# Tuning a nanobody against a YCII-related protein

The starting design is a 126-residue nanobody modelled against a YCII-related domain-containing protein from a Chloroflexota bacterium. It sits across a helical stretch of the target and the neighbouring strands, using all three CDR loops and part of its framework. All structures and binding effects here are predictions from evaluating computer-built interfaces, not measurements.

Target sequence: MLFMITQVHTPETCPKDEGGADTLIDKNAQGLTVKGRWGAWPQHIIWYLVEVNSPDAIQKFLDPGMSRCTSTVTPVAESPIKR

Starting nanobody: QVQLVESGGGLVQAGGSLRLSCAVSGRTSSIIFVGWFRQAPGKEREFVAGIISADESTYVADSAKGRFTISRDNAKNSVYLQMDSLKPEDTALYYCAALAFEVSGGSTNSYVRMYWGQGTQVTVSS

The predicted pose of the binder on its target:
């Protein structure tokens, strides 16, 4: 299963001086593989493309950031638009 | 905020069939994913099958492909697991589960949470 995860924090909750974006996720969540990560520093937005074998891993992945950011979990496909 | 109630478990002979049902209630519009997990004695809980709410795409774990079919009846807010060609290794406690957004303090999608049913036992005898 493929998902796009969006994490949005504020300037006040920004992890920049506290260990960076990695403090907002559990990198050891079993059943989830990060396929890519993107950041928009001025907007305080982080995107993760994740491949998930077990959906409960999504909650584990996001638990560390639960109090510091808003998360959106969107199911995605590799070819959503066809000609 | 999401409630899940399983039914349909029982004892069945190998090669037999069983249909599990899950009644879903509460904030059903917040559900991203709904499906089934199982836990055999001495083993970790594992994903079995599920449905993505947004597009109704279905997923079945490799151990169950070709034998188990997941379906949904939106009018009844129910999810079904049809289990065919059952094997003794399918013996487990089967949980209905949902991944859903939890809204708190006027913020949407503040975090996601797994909701779990109490489980229904499936026992496959040889």
């Amino acid at each position: 299963m493929l998902f796009m995860i969006t994490q949005v924090h504020t300037p006040e909750t920004c992890p920049k001086d506290e260990g960076g974006a990695d403090t907002l996720i559990d990198k050891n969540a079993q059943g989830l593989t990060v396929k890519g990560r993107w950041g928009a520093w001025p907007q305080h937005i982080i995107w993760y493309l994740v491949e998930v074998n077990s959906p409960d891993a999504i909650q584990k992945f996001l638990d560390p950031g639960m109090s510091r950011c808003t998360s959106t979990v969107t199911p995605v496909a590799e070819s959503p638009i066809k000609r | 905020q999401v409630q899940l109630v399983e039914s349909g478990g029982g004892l069945v002979q190998a090669g037999g069939s069983l249909r599990l049902s899950c009644a879903v209630s509460g904030r059903t519009s917040s559900i991203i994913f709904v499906g089934w997990f199982r836990q055999a004695p001495g083993k970790e809980r594992e994903f079995v099958a599920g449905i993505i709410s947004a597009d109704e795409s279905t997923y079945v774990a490799d151990s169950a492909k070709g034998r188990f079919t997941i379906s949904r009846d939106n009018a009844k807010n129910s999810v079904y697991l049809q289990m065919d060609s059952l094997k003794p290794e399918d013996t487990a406690l089967y949980y209905c589960a949902a991944l859903a957004f939890e809204v708190s303090g006027g913020s949407t999608n503040s975090y996601v949470r797994m909701y779990w049913g109490q489980g229904t036992q499936v026992t496959v005898s040889s």

Residues are numbered sequentially along each chain, not by an antibody scheme, and every mutation is in the nanobody.

Nanobody residues F33, F47 and Y59 gather around the target's M1, while I32, I52 and F101 cover nearby strand residues. Along the helical stretch, the nanobody's F37 meets target D56, L99 meets target I58, M114 lies against target D56 and Q59, and Y111 reaches target M66. Each trial is compared with the baseline, the best design up to that point.

## The helix face and the patch around target M1

Trial 1 makes L99F, replacing the CDR3 leucine that touches target I58. Predicted affinity decreases. The phenylalanine reaches target P55 and V73 as well as I58, but its neighbours rearrange: nanobody I32 trades target V73 for P75, and nanobody F47 loses target P55. The ring may be making its contacts at the expense of the surrounding fit.

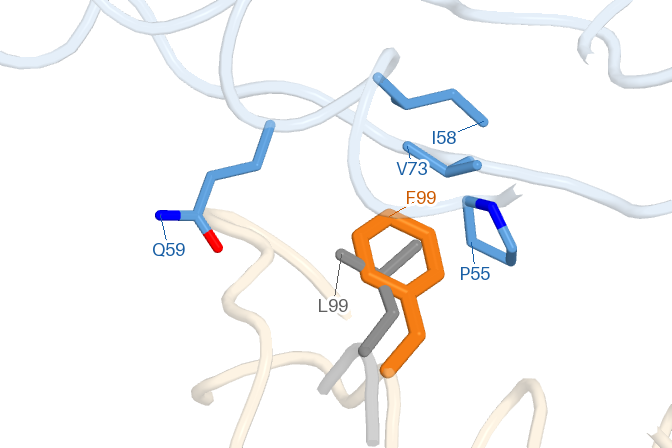
L99F beside target P55, I58, Q59 and V73, with the old side chain in gray, the new one in orange and target residues in blue. The close-ups each come from a single predicted structure, whose polar contacts are dashed; the description keeps to bonds found in a majority of the models.

Trial 2 combines L99R, S107Y and Y111L. L99 and Y111 rest against target I58 and M66 respectively, while S107 has no stable partner. Computed binding goes down sharply, and the variant cannot be placed reliably on the target. A charged arginine beside a hydrophobic isoleucine is a plausible problem, though the three effects cannot be separated.

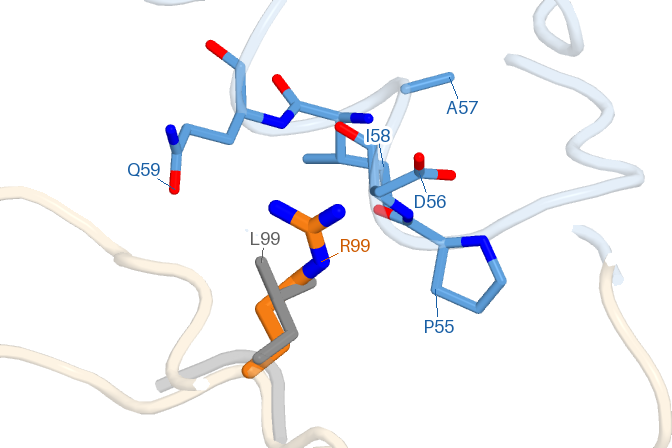
L99R overlaid on the baseline pose, near target P55 through Q59.

Trial 3 tests Y59F, removing the hydroxyl from a CDR2 tyrosine that leans on target M1. Predicted affinity is essentially unchanged, and the mutation is not kept. Phenylalanine touches the same methionine, suggesting that the ring supplies the contact and the hydroxyl adds little.

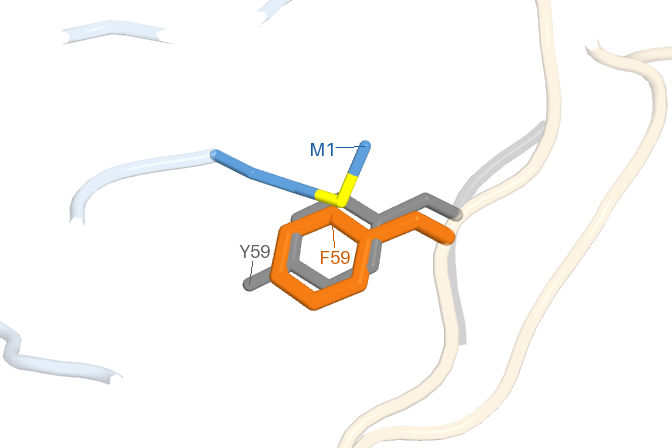
Y59F next to target M1.

Trial 4 brings together Y59I, V112N and M114F. Y59 contacts target M1, and V112 grazes target I58, Q59, L62 and V73. M114 lies against target D56 and Q59, with a hydrogen bond from its backbone to the latter. The set is predicted to weaken binding greatly. No dependable binding arrangement emerges, so the cause is uncertain: a polar asparagine near hydrophobic residues, a rigid ring against the helix and the loss of the tyrosine could each contribute.

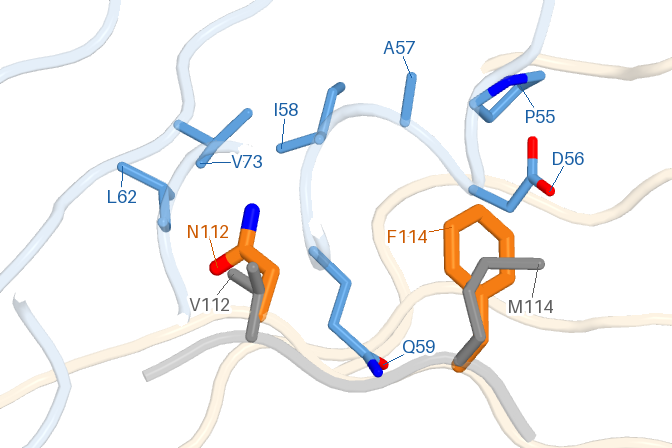
M114F and V112N overlaid on the baseline pose, with target residues including D56, I58, Q59 and L62.

Trial 5 joins L99F with R113Q and M114I. All three original residues face the helix: L99 at target I58, R113 lightly at target Q59, and M114 at target D56 and Q59. Predicted affinity is far lower, and the nanobody's placement is uncertain. The drop exceeds that for L99F alone, which suggests an added cost from one or both of the other mutations.

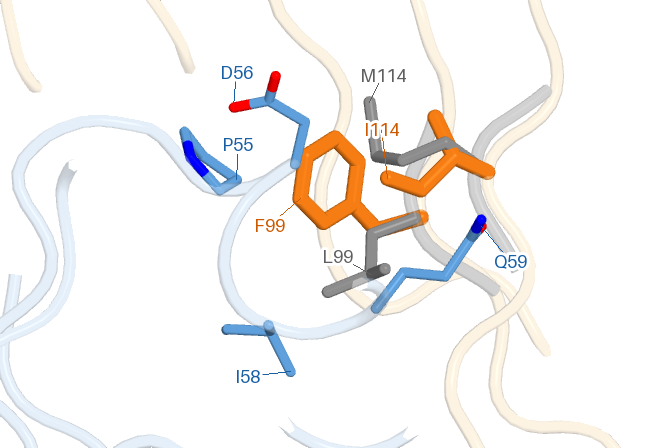
L99F and M114I superimposed on the baseline pose beside target P55, D56, I58 and Q59.

Trial 6 makes L99W, exchanging the leucine at target I58 for tryptophan. This is predicted to impair binding severely. There is no trustworthy pose from which to read contacts, but the double ring is probably too bulky for the space leucine occupies.

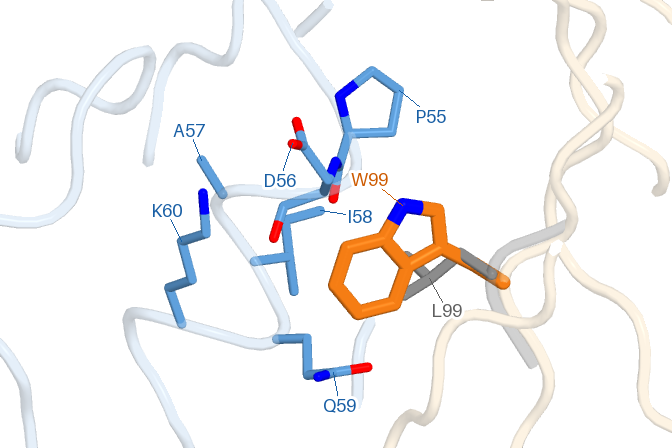
L99W superimposed on the baseline pose, near target P55 through K60.

## CDR3 along the target strand

Trial 7, still working from the starting design, makes F101Y where the phenylalanine lies against target T72 and V73. Computed binding goes up, and this variant becomes the baseline. The tyrosine stays in contact with target T72 and forms a hydrogen bond to the backbone of target V73. An exposed strand offers polar backbone groups, and tyrosine seems able to use one while retaining an aromatic contact.

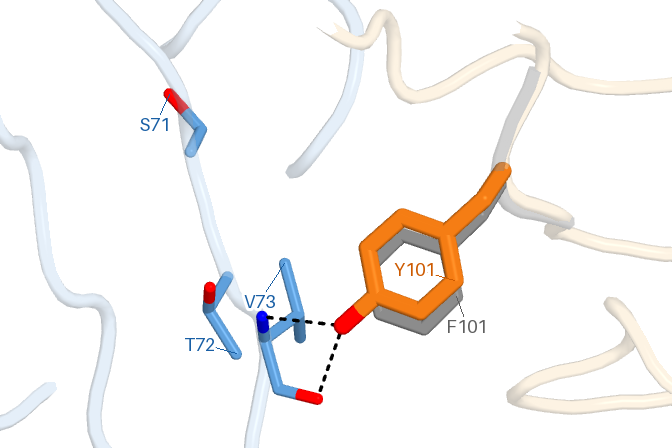
F101Y alongside target S71, T72 and V73.

Trial 8 combines T108G, S110T and R113K. The original residues make only glancing contacts: T108 with target T70, S110 with target C69, T70 and S71, and R113 with target Q59. Predicted affinity increases, and all three mutations join F101Y in the baseline.

T110 now rests against target T70, and its backbone hydrogen-bonds to that residue and to the backbone of target S71. G108 has no persistent contact, K113 still only brushes target Q59, and nanobody V112 settles against target I58 and Q59. A flexible glycine and a strand-favoring threonine may help the loop seat itself, although no single mutation can be given the credit.

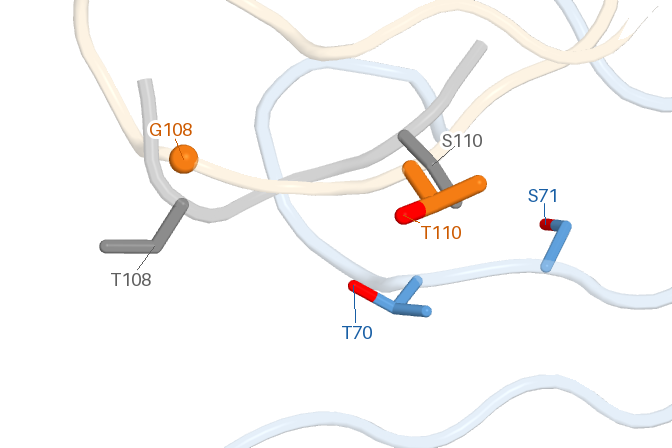
S110T and T108G near target T70 and S71.

Trial 9 makes Y101N, replacing the tyrosine that touches target T72 and bonds to the backbone of target V73. The mutation is predicted to weaken binding. Asparagine keeps that hydrogen bond and contacts both residues. Elsewhere, some contacts appear, but nanobody L99 loses target I58, and nanobody N109 loses target S67 and C69. The ring may therefore help position the rest of CDR3.

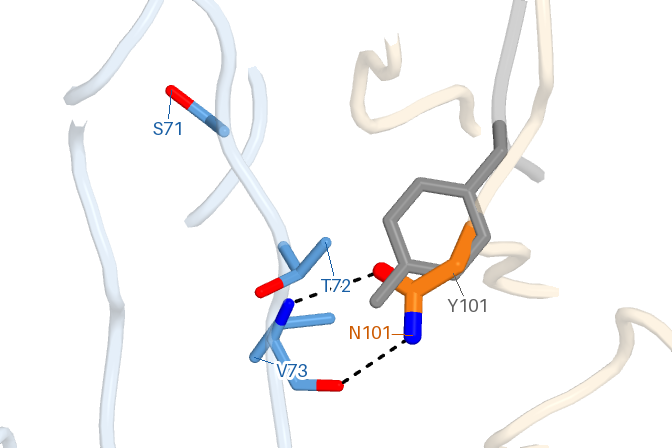
Y101N alongside target S71, T72 and V73.

Trial 10 tries Y101E at the same site beside target T72 and V73. Predicted affinity is lower. Glutamate also bonds to the backbone of target V73, but it gives up the contact with target T72, and nanobody N109 loses its bond to target S67. Taken together, these variants suggest that position 101 benefits from having both a ring and a hydrogen-bonding group.

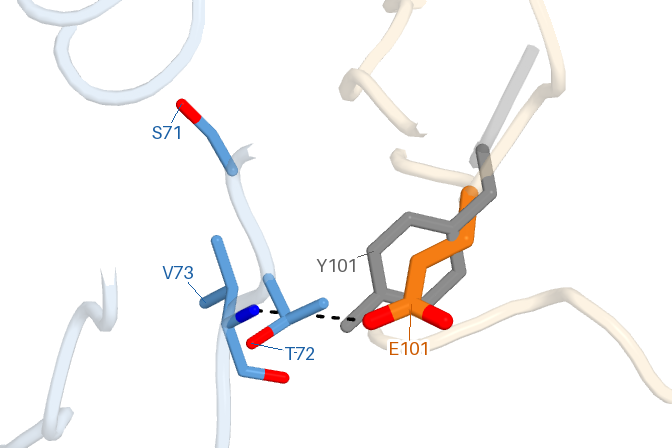
Y101E with target S71, T72 and V73.

## CDR2 near target P75, and CDR3 near the helix

Trial 11 tests A54S in CDR2, where the alanine touches target P75. Computed binding holds about steady, so alanine stays. Serine only skims the proline, which suggests that this small contact contributes little.

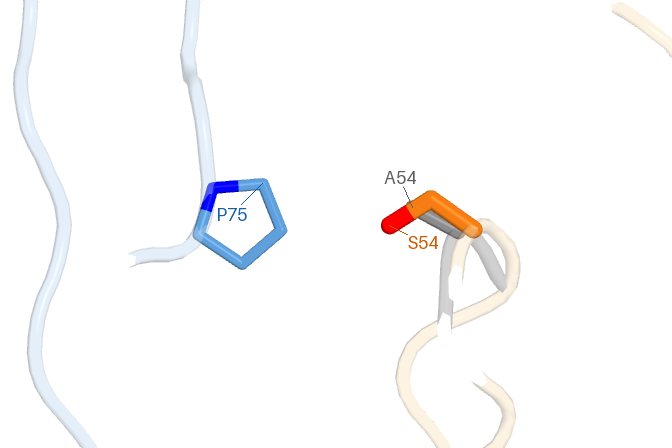
A54S next to target P75.

Trial 12 combines I52V, T110N and M114T. I52 contacts target M1, F3 and P75, T110 pairs with target T70 and S71, and M114 lies against target D56 and Q59. Predicted affinity decreases steeply.

V52 reaches only target P75, and N110 keeps the backbone bond to target S71 but loses target T70. T114 gains hydrogen bonds to the backbone of target P55 and D56, and nanobody W116 bonds to target D56. Meanwhile, framework F37 shifts off target D56, and framework F47 loses target S54 and P55. The new polar contacts apparently fail to repay the lost packing, though each mutation's share is unknown.

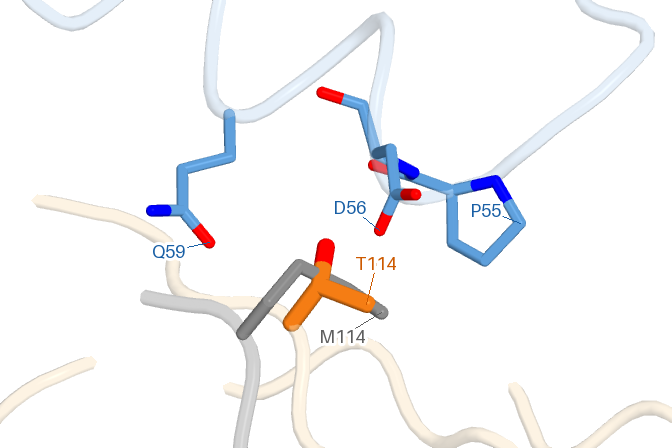
M114T beside target P55, D56 and Q59.

Trial 13 makes S104N at a CDR3 position with no lasting target contact. Predicted affinity is about the same, and the baseline keeps serine. Asparagine comes just within reach of target M66 and S67, probably too loosely to matter.

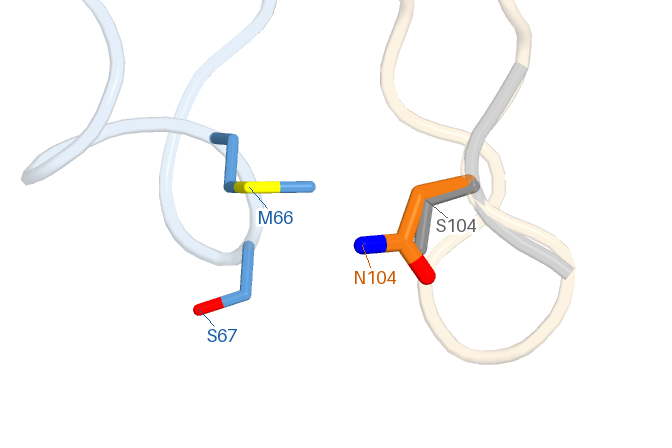
S104N near target M66 and S67.

## The space beside target I58

Trial 14 makes L99Y, putting tyrosine in place of the leucine that meets target I58. Computed binding goes down a long way, and no reliable pose is found. The ring probably strains the fit, as phenylalanine appears to, while the hydroxyl adds length and polarity in a hydrophobic spot.

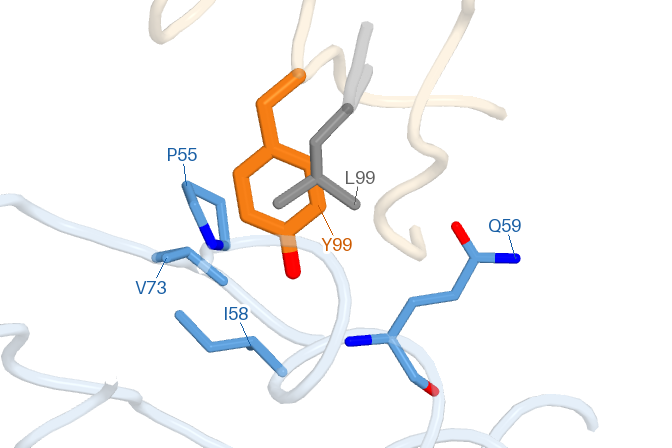
L99Y overlaid on the baseline pose with target P55, I58, Q59 and V73.

Trial 15 tests L99V, shortening that same side chain opposite target I58. This is predicted to impair binding greatly. Valine touches target P55 instead, nanobody V112 loses target I58 and Q59, and nanobody W116 loses target D56. Hydrophobicity alone seems insufficient here: leucine's reach and shape may keep a wider patch seated on the helix.

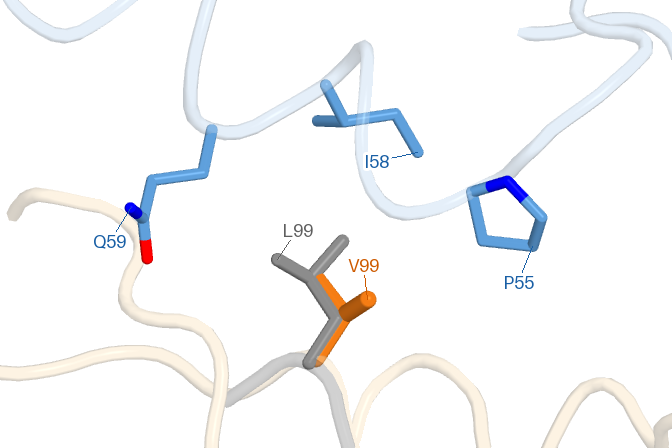
L99V beside target P55, I58 and Q59.

## The backbone pairing at target T70 and S71

Trial 16 makes T110I. The threonine rests on target T70 and uses its backbone to hydrogen-bond with target T70 and S71. Predicted affinity shows little change, and threonine is retained. Isoleucine preserves all of these interactions, so the hydroxyl looks dispensable. Both residues branch at the beta carbon, which tends to favor an extended backbone suited to strand pairing.

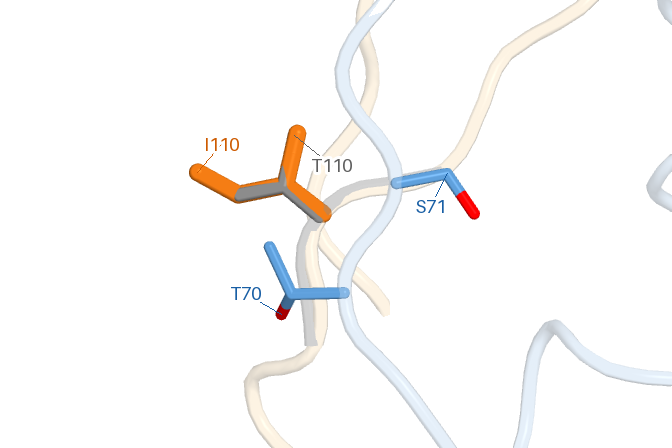
T110I alongside target T70 and S71.

Trial 17 tries T110P, replacing the same threonine at target T70 and S71. Computed binding goes down. Proline makes no stable target contact, nanobody N109 loses its hydrogen bond to target T70, and nanobody V112 loses target I58 and Q59. Proline lacks a backbone NH and restricts the chain's shape, which likely disrupts the pairing and unsettles its neighbours.

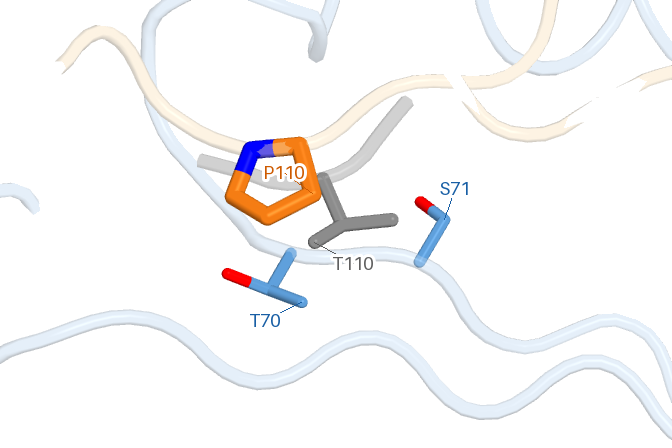
T110P with target T70 and S71.

## The whole interface

The best design overall is the one from trial 8, carrying F101Y, T108G, S110T and R113K. Its predicted affinity is far higher than that of the starting design, and its interface is modelled with confidence.

Final nanobody: QVQLVESGGGLVQAGGSLRLSCAVSGRTSSIIFVGWFRQAPGKEREFVAGIISADESTYVADSAKGRFTISRDNAKNSVYLQMDSLKPEDTALYYCAALAYEVSGGSGNTYVKMYWGQGTQVTVSS

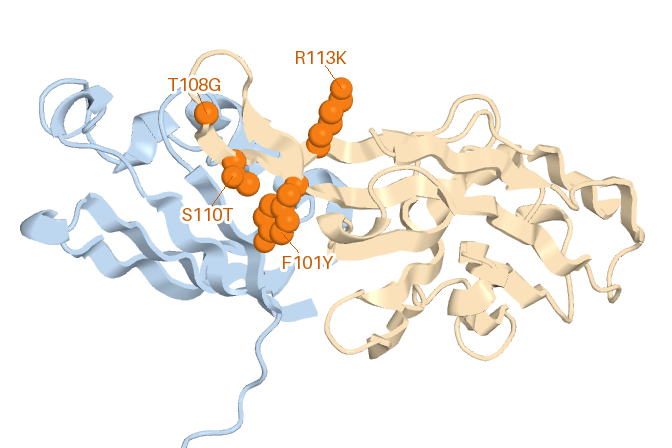
The final complex, with the target in pale blue, the nanobody in pale orange and the side chains that differ from the start as orange spheres.

At the target's helix, the predictions favor closely fitted hydrophobic side chains. Nanobody position 99 does best with leucine against target I58, while valine and each aromatic tried lower computed binding. The nanobody's Y111, V112 and M114 extend this patch and seem worth keeping, although they are only changed alongside other mutations.

Along the target's strand, the predictions favor packing combined with hydrogen bonds to the backbone. That means tyrosine at nanobody position 101, and threonine or isoleucine at 110, with N109 bonding nearby. Around target M1, F3 and P75, the modelled interface rests on the nanobody's hydrophobic F33, F47 and I52, with either tyrosine or phenylalanine at 59. Small changes at nanobody positions 54 and 104 make little difference.

The choices to avoid, by these predictions, are resizing the leucine at 99, replacing the ring at 101 with a smaller polar or acidic group, putting proline at 110, and giving up hydrophobic packing in exchange for extra hydrogen bonds.